Fitting an antibody to a charged face of a DUF4258 protein

How does an antibody grip a surface crowded with arginine and lysine? Their charged tips need partners to replace the water they lose, while their long stems offer room for packing. Here they were mixed with acidic and aromatic residues, on a DUF4258 domain-containing protein from Ignavibacteria. All the structures and outcomes I describe were computed with a structural model, so take them as likely but unverified.

The target sequence was: MSNFILSEHAKKVITERKIDVKWIDQACRKPDHVDNDKKSINLEHRLKIITDYDNRVLRVVCNVESDPITIVTAFFDRRMKGELK

The starting antibody Fv was: VH: QVQLQESGPGLVKPSETLSLTCTVSGGSISDYAWSWIRQPPGKGLEWIGYIEYPDLTYYNPSLKSRVTISVDTAKNQFSLNLNSVTAADTAVYYCARNFGFYGDSSSYYEILDVWGQGTPVTVSS VL: DIVMTQSPLSLPVTPGEPASMSCRSSQSLLDIFGESGLDWYLQKPGQSPQLLIYLASNRFSGVSDRFSGSGSGTNFTLKISRVEAEDVGVYYCMQHKNGLFTFGPGTKVDIK

Predicted structure:
Amino acid sequence: MSNFILSEHAKKVITERKIDVKWIDQACRKPDHVDNDKKSINLEHRLKIITDYDNRVLRVVCNVESDPITIVTAFFDRRMKGELK
Amino acid sequence: QVQLQESGPGLVKPSETLSLTCTVSGGSISDYAWSWIRQPPGKGLEWIGYIEYPDLTYYNPSLKSRVTISVDTAKNQFSLNLNSVTAADTAVYYCARNFGFYGDSSSYYEILDVWGQGTPVTVSS
Amino acid sequence: DIVMTQSPLSLPVTPGEPASMSCRSSQSLLDIFGESGLDWYLQKPGQSPQLLIYLASNRFSGVSDRFSGSGSGTNFTLKISRVEAEDVGVYYCMQHKNGLFTFGPGTKVDIK
């Protein structure tokens, strides 16, 4: 899945958290890891190491019910830095 | 265990720059975000801003024009500069660690889980 | 700007009895996942603040189960089921919606 839609919340937090949309695209296209959401079967978390930004791990929460998928939120998960292989 | 210690001059003249340093021990400064908070005498707490290494900063809008927060990874320290101080900037200044995570929901949130002991700063002629 | 208010500003308590205090925000703190970004801190006399409750109702590690938080949106409560002398201090609520942190004015808890 290569296309995605940003939810209104995702648009807001990307600006607030200073996340480049190209990083969202990278995580959606070629995630380094995928987790299921702990509560919702329709949500999955796509994780990407962002080499352009200190190798921080971007966690992108995706609603996969739709095609294209909808990006619900995104944030840098500080606890995952250095934890993905 | 992460520990924080503020340091800097306790007395600053009006119109000068207040400069404080927080030394982090028991952890790496690049692993977390780091806040400055202040408390004027007899008053409540006011968050000043935070920095996430290397240079991602967020400032309280009421102070943004006068505040700079920076990191020195070699010394494992982060610092506060507050320009053009007045008597209203007299306070105890705290540094704190922003611990960020998400819980069972996908809400990302940050808490201030470790605090320094605080350092009093007086702005006076 | 989100304005935080706390009530009462002063709360005299008797050891062994329950205590309750409230925090209100001028805007809803509810996020899209149903969590409210509201934390409670205690500042004991002469000490730095310490975290008690995060996301309205979750006790931080090491915090006594005598403390409980509740509420959602704009209206939040902190309860102490049985007050002890060590609970004296100022209790601050704090919001962190929109990436900014705002403390309430505090509730000062003292022994009668």
């Amino acid at each position: 899945m290569s296309n995605f839609i940003l939810s209104e919340h995702a648009k807001k937090v990307i600006t607030e958290r200073k996340i480049d949309v190209k990083w969202i695209d990278q995580a959606c296209r070629k995630p380094d890891h995928v987790d299921n959401d702990k509560k919702s079967i329709n949500l999955e978390h796509r994780l990407k190491i962002i080499t352009d930004y200190d190798n921080r791990v971007l966690r992108v929460v995706c609603n996969v019910e739709s095609d294209p998928i909808t990006i619900v939120t995104a944030f840098f998960d500080r606890r995952m830095k250095g934890e993905l292989k | 265990q992460v520990q924080l210690q503020e340091s800097g001059p306790g007395l600053v003249k009006p119109s000068e720059t207040l400069s404080l340093t927080c030394t982090v021990s028991g952890g790496s400064i690049s692993d977390y975000a780091w806040s400055w908070i202040r408390q004027p005498p007899g008053k409540g707490l006011e968050w000043i801003g935070y920095i996430e290494y290397p240079d991602l900063t967020y400032y309280n809008p009421s102070l943004k024009s006068r505040v700079t927060i920076s990191v020195d990874t070699a010394k494992n320290q982060f610092s506060l500069n507050l320009n053009s101080v007045t008597a209203a900037d007299t306070a105890v200044y705290y540094c704190a660690r922003n611990f960020g995570f998400y819980g069972d929901s996908s809400s990302y949130y940050e808490i201030l889980d470790v605090w320094g002991q605080g350092t009093p700063v007086t702005v006076s002629s | 700007d989100i304005v935080m208010t706390q009530s009462p500003l002063s709360l005299p308590v008797t050891p062994g009895e329950p205590a309750s205090m409230s925090c209100r925000s001028s805007q809803s703190l509810l996020d899209i996942f149903g969590e409210s970004g509201l934390d409670w801190y205690l500042q004991k006399p002469g000490q730095s603040p310490q975290l008690l409750i995060y996301l309205a109702s979750n006790r931080f590690s090491g915090v006594s189960d005598r403390f409980s938080g509740s509420g959602s949106g704009t209206n939040f409560t902190l309860k102490i089921s049985r007050v002890e002398a060590e609970d004296v201090g100022v209790y601050y609520c704090m919001q962190h919606k929109n990436g900014l942190f705002t403390f309430g004015p505090g509730t000062k808890v003292d022994i009668k």

Numbering runs sequentially along each chain, without an antibody scheme. At the outset, the heavy-chain loops reached target R56, R59, F75, R78 and their neighbours, while the light-chain loops met H9, K12, V72 and T73. Each step altered the best design so far, which I call the reference.

The first step was heavy-chain Y32Q, which presumably made the binder superior to the starting design at binding the target. In CDR-H1, the tyrosine had only grazed target R78, whereas glutamine packed against it, and heavy-chain N98 gained a backbone hydrogen bond to the same arginine. A slimmer, flexible side chain may have settled there more easily. This became the reference.

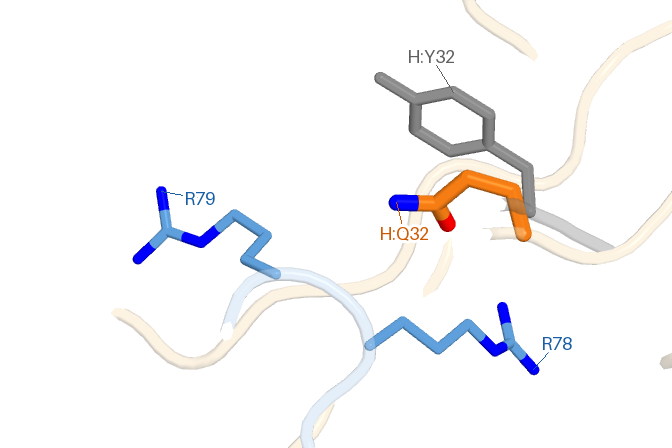
Heavy-chain Y32Q beside target R78 and R79, with the old side chain gray, the new one orange and target residues blue. Each close-up shows one of several predicted models, with close polar atoms joined by dashes; the discussion ignores those that don't recur across predictions.

Next came heavy-chain G100F, in CDR-H3, and its predicted consequence was greatly weakened binding. Glycine had scarcely reached target R78 and R79. Phenylalanine lay against both, as well as F75 and D77, but heavy-chain Q32 lost its packing on R78 and Y102 its packing on target K38. The rigid ring may have displaced its neighbours. Glycine stayed.

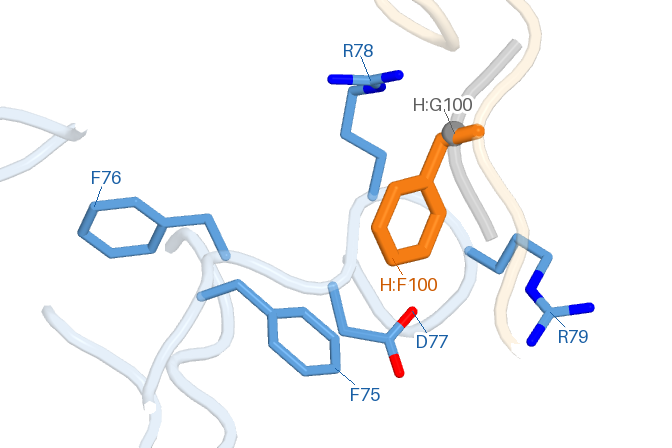
Heavy-chain G100F with target F75, F76, D77, R78 and R79.

According to the prediction, heavy-chain D55S with G100M made the binder worse at holding the target. In CDR-H2, serine remained as marginal as aspartate had been. Methionine packed against target F75, D77 and R78, yet heavy-chain Q32 and Y102 again lost contacts. That echo pointed toward position 100, although the paired substitution left the cause open. Neither was kept.

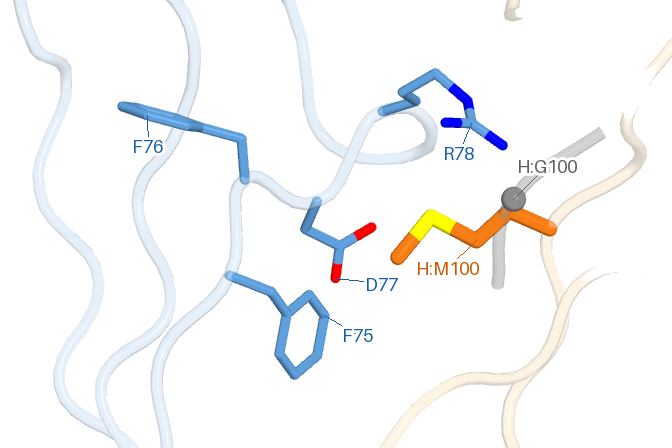
Heavy-chain G100M with target F75, F76, D77 and R78.

Introducing heavy-chain S30V and N98K was expected to lower binding sharply. The backbone hydrogen bonds from position 30 to target R56 and K81 disappeared, as did the one from position 98 to R78. Lysine found no lasting partner, and a positive charge was plausibly unwelcome near these arginines. The reference stood.

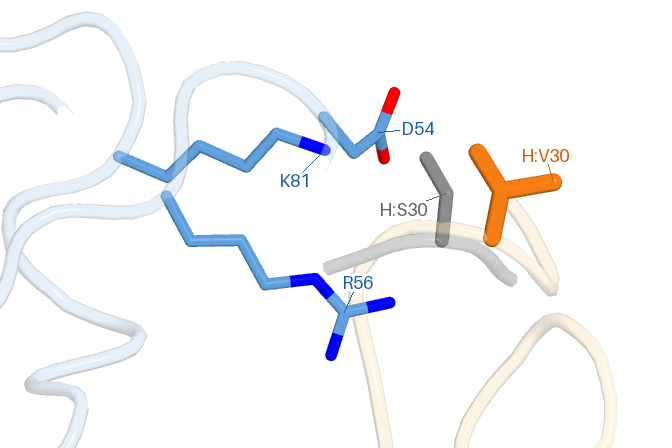
Heavy-chain S30V with target D54, R56 and K81.

Heavy-chain Y58N with D104S presumably left binding on par with the reference. Asparagine gave up the tyrosine's hydrogen bond to the backbone of target E16, while serine, like aspartate, merely brushed target K38 and K39. Neither original side chain seemed essential, but without a gain the pair was set aside.

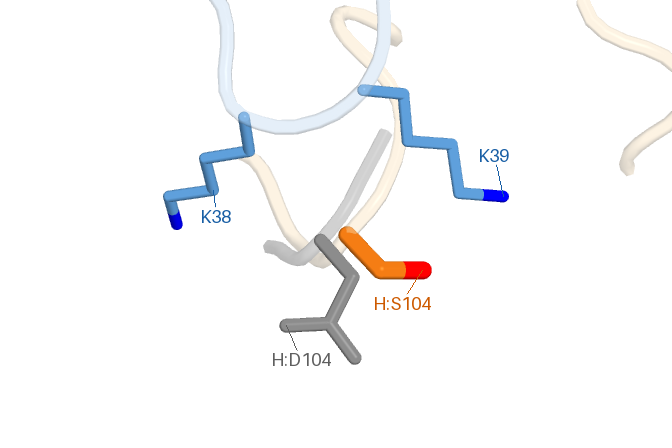
Heavy-chain D104S with target K38 and K39.

For heavy-chain D31N with Q32Y, the computed consequence was weakened binding. Position 31 stayed at the fringe, now without its charge. The restored tyrosine hardly reached target R78, and the bond from heavy-chain N98 to R78 vanished. This resembled the first step in reverse, though D31N may have contributed. Glutamine remained.

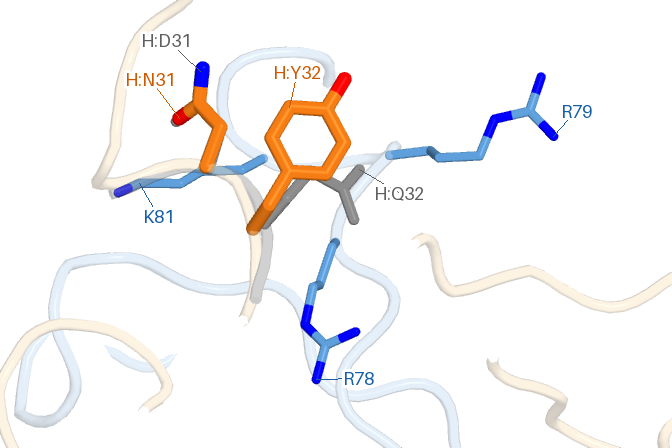
Heavy-chain D31N and Q32Y with target R78, R79 and K81.

The model found that heavy-chain S30T with Y102W made the binder about as good at holding the target as before. Threonine kept the backbone bond to target R56 but not to K81. Tryptophan covered the same target residues as tyrosine, K38, H45, R59 and F75, and hydrogen-bonded to D77 instead of R59. A ring bearing a polar group apparently served either way. The reference did not change.

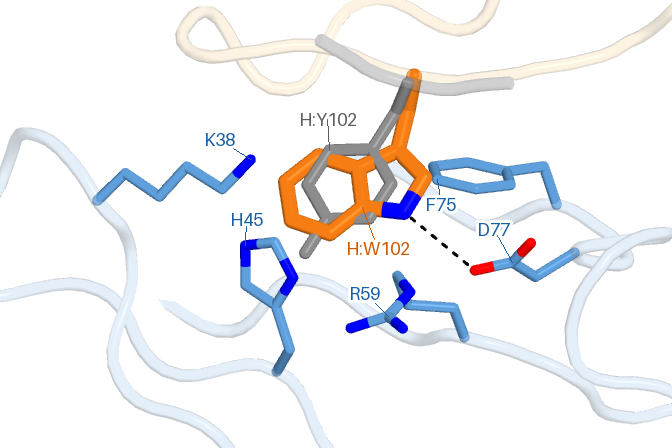
Heavy-chain Y102W with target K38, H45, R59, F75 and D77.

Introducing heavy-chain Q32D and light-chain G99N was predicted to raise binding. Aspartate traded glutamine's packing on target R78 for a salt bridge with R79, and heavy-chain D31 and G100 gained backbone hydrogen bonds to R79 too. The light-chain asparagine just skimmed target E16 and R17, where glycine had made no stable contact. Charge pairing looked the likelier cause, but the two were not tested apart. Both entered the reference.

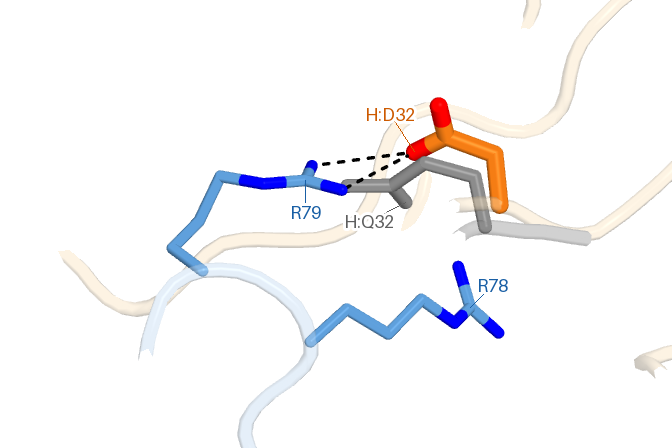
Heavy-chain Q32D with target R78 and R79.

Heavy-chain Y102F with light-chain F33L presumably made the binder far inferior to this reference in binding. Without the hydroxyl, position 102 lost its hydrogen bond to target R59 and its packing on K38 and H45. In CDR-L1, leucine barely reached target V72 and T73, which phenylalanine had covered. Separate anchors loosened together, so I could not divide the blame. Both were dropped.

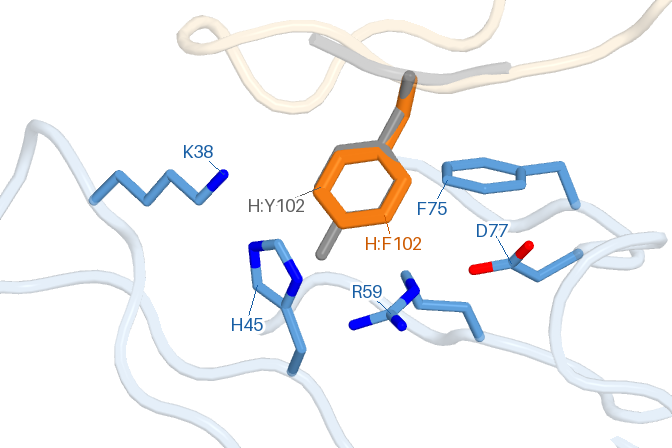
Heavy-chain Y102F with target K38, H45, R59, F75 and D77.

The modelled consequence of heavy-chain Y53R with G100L was roughly preserved binding. Arginine packed on target Y53 and R56, but lost the tyrosine's backbone bond to R56 and brought like charges together. Leucine lay against target F75, D77 and R79, while glycine's bond to R79 and the heavy-chain D32 salt bridge disappeared. New packing and hydrogen bonds may have offset those losses. The reference was retained.

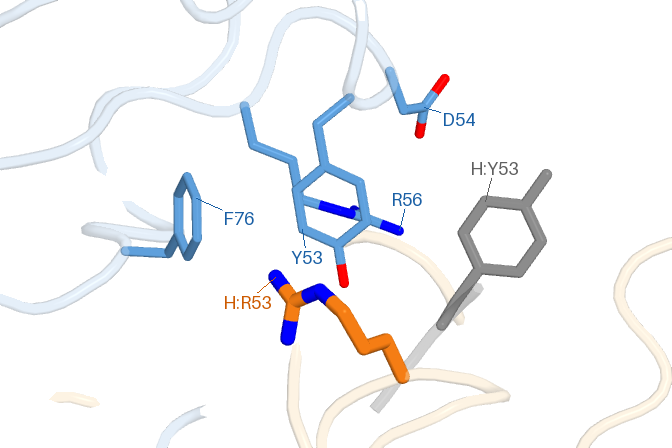
Heavy-chain Y53R with target Y53, D54, R56 and F76.

According to the prediction, heavy-chain F99Y with E110D made the binder better at holding the target. Both CDR-H3 positions kept their roles, the ring against target R79 and the acid paired with R78. Around them, heavy-chain D32 now bridged to R78 as well as R79, and E52 packed on target R56. Perhaps the shorter acid let R78 be shared more comfortably, though neither substitution was isolated. The pair was carried forward.

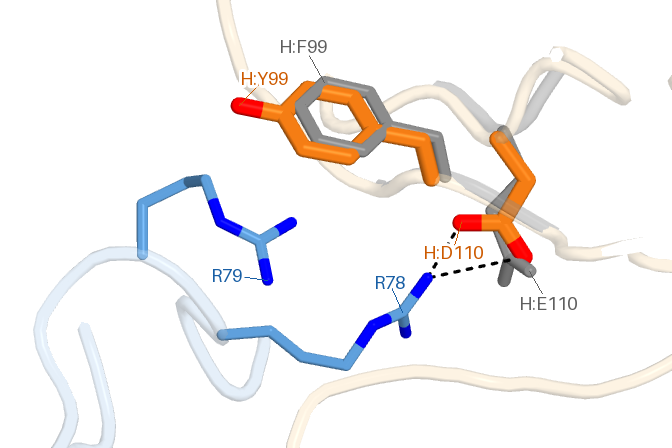
Heavy-chain F99Y and E110D with target R78 and R79.

Introducing heavy-chain A33L and light-chain I32D was expected to reduce binding greatly. Locally, both looked reasonable: leucine packed on target R78, which alanine had only grazed, and aspartate added a hydrogen bond to target H9 while keeping isoleucine's contact with it. However, heavy-chain E52 lost its salt bridge to R78, possibly crowded out by the leucine. The reference stayed.

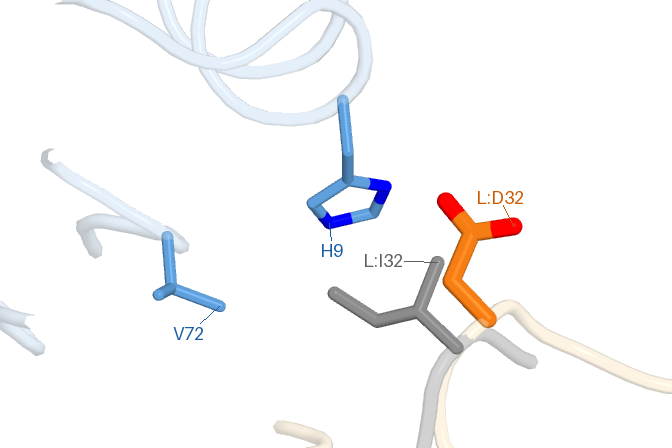
Light-chain I32D with target H9 and V72.

Heavy-chain E52G presumably left the binder inferior to the reference in binding. The glutamate had formed salt bridges with target R56 and R78, and glycine offered nothing in their place. Heavy-chain Y108 also lost its hydrogen bond to the R78 backbone. Because this substitution came alone, it was good evidence that the CDR-H2 acid mattered, and E52 was kept.

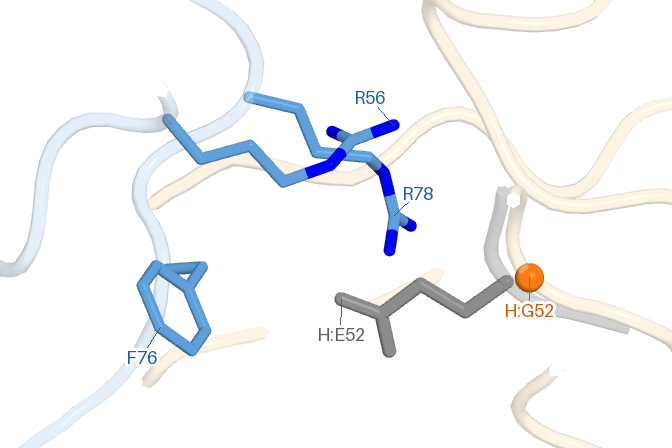
Heavy-chain E52G with target R56, F76 and R78.

The predicted consequence of heavy-chain D104W with S106D was weaker binding. Tryptophan gained packing on target K39. At position 106, however, serine had hydrogen-bonded to target D37 and H45, and aspartate kept the H45 bond while facing D37 with a like charge. That repulsion was a plausible cost, since even a basic surface has acidic spots. Neither substitution was adopted.

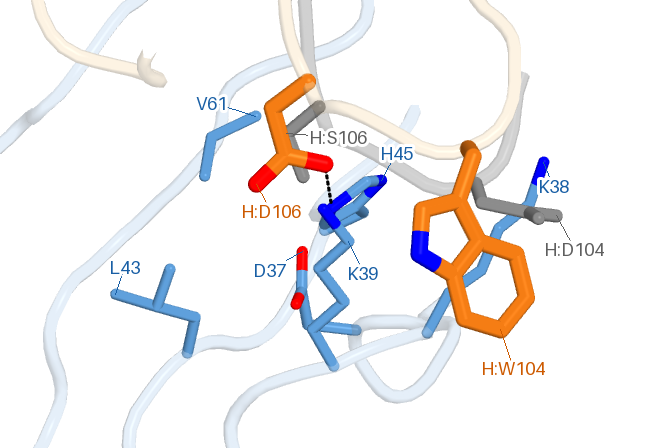
Heavy-chain S106D and D104W with target D37, K38, K39, L43, H45 and V61.

By the model's account, heavy-chain Y58F with G100L made the binder neither clearly better nor worse at holding the target. Phenylalanine lost the hydrogen bond to the target E16 backbone but packed on E16 and R17. Leucine again covered target F75, D77 and R79, and heavy-chain D32 lost its salt bridges, while heavy-chain Y50 and E52 gained polar contacts with R17. It looked like an even trade, and the reference held.

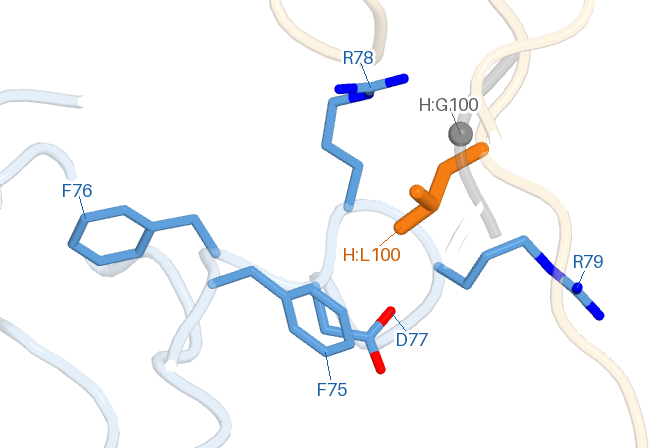
Heavy-chain G100L with target F75, F76, D77, R78 and R79.

Introducing heavy-chain P54F and D55M was predicted to lower binding. Proline had rested on target Y53 and aspartate had hydrogen-bonded to it. Phenylalanine packed on target D54 instead, and methionine found no steady partner. Heavy-chain E52 also lost its salt bridge to target R56, suggesting that the original turn helped position this acid. Both were discarded.

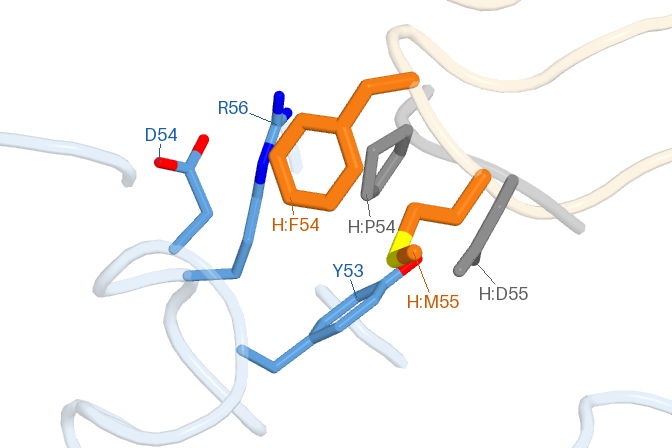
Heavy-chain P54F and D55M with target Y53, D54 and R56.

Heavy-chain N98E with Y102E presumably made the binder inferior to the reference at binding the target. Position 98 kept its backbone bond to target R78. At position 102, glutamate formed a salt bridge with target R59, but gave up the ring's packing on K38 and H45 and sat close to the negative D77. The new charge pair apparently could not make up for that, though N98E may have shared the cost. The pair was not kept.

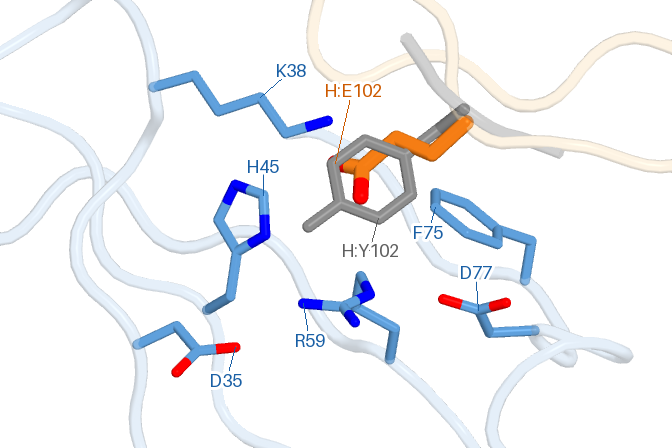
Heavy-chain Y102E with target D35, K38, H45, R59, F75 and D77.

The best design therefore carried heavy-chain Y32D, F99Y and E110D, with light-chain G99N. It was predicted to bind far better than the starting antibody, with a confidently modelled interface.

Its sequence was: VH: QVQLQESGPGLVKPSETLSLTCTVSGGSISDDAWSWIRQPPGKGLEWIGYIEYPDLTYYNPSLKSRVTISVDTAKNQFSLNLNSVTAADTAVYYCARNYGFYGDSSSYYDILDVWGQGTPVTVSS VL: DIVMTQSPLSLPVTPGEPASMSCRSSQSLLDIFGESGLDWYLQKPGQSPQLLIYLASNRFSGVSDRFSGSGSGTNFTLKISRVEAEDVGVYYCMQHKNNLFTFGPGTKVDIK

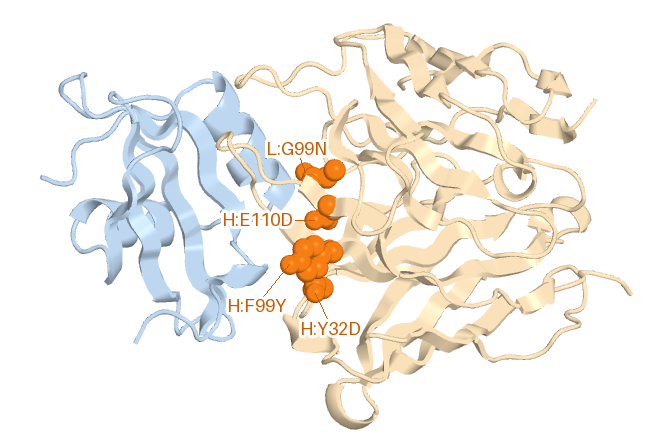
The whole final complex, with the target pale blue, the binder pale orange and side chains that differ from the start as orange spheres.

So what did this target want? Above all, the predictions favored well-placed acids around its arginines: heavy-chain D32 against R78 and R79, E52 against R56 and R78, and D110 against R78, with heavy-chain Y99 and Y108 packing alongside. They favored a ring with a hydrogen-bonding group at heavy-chain 102, over target K38, H45, R59 and F75, and a small neutral hydroxyl at heavy-chain 106, beside target D37. Keeping heavy-chain P54 and D55 against target Y53, and light-chain F33 over V72 and T73, was also favored, although that evidence came from paired substitutions. Heavy-chain 58 and 104 appeared more forgiving.

The predictions argued against acids beside target D37 or D77, lysine at heavy-chain 98 and bulk at heavy-chain 33, again from pairs. At heavy-chain 100, glycine sufficed and leucine was tolerated in combination, whereas designs with methionine or especially phenylalanine fared worse. Added contact was no guarantee of better predicted binding, particularly when it disturbed the contacts around R78.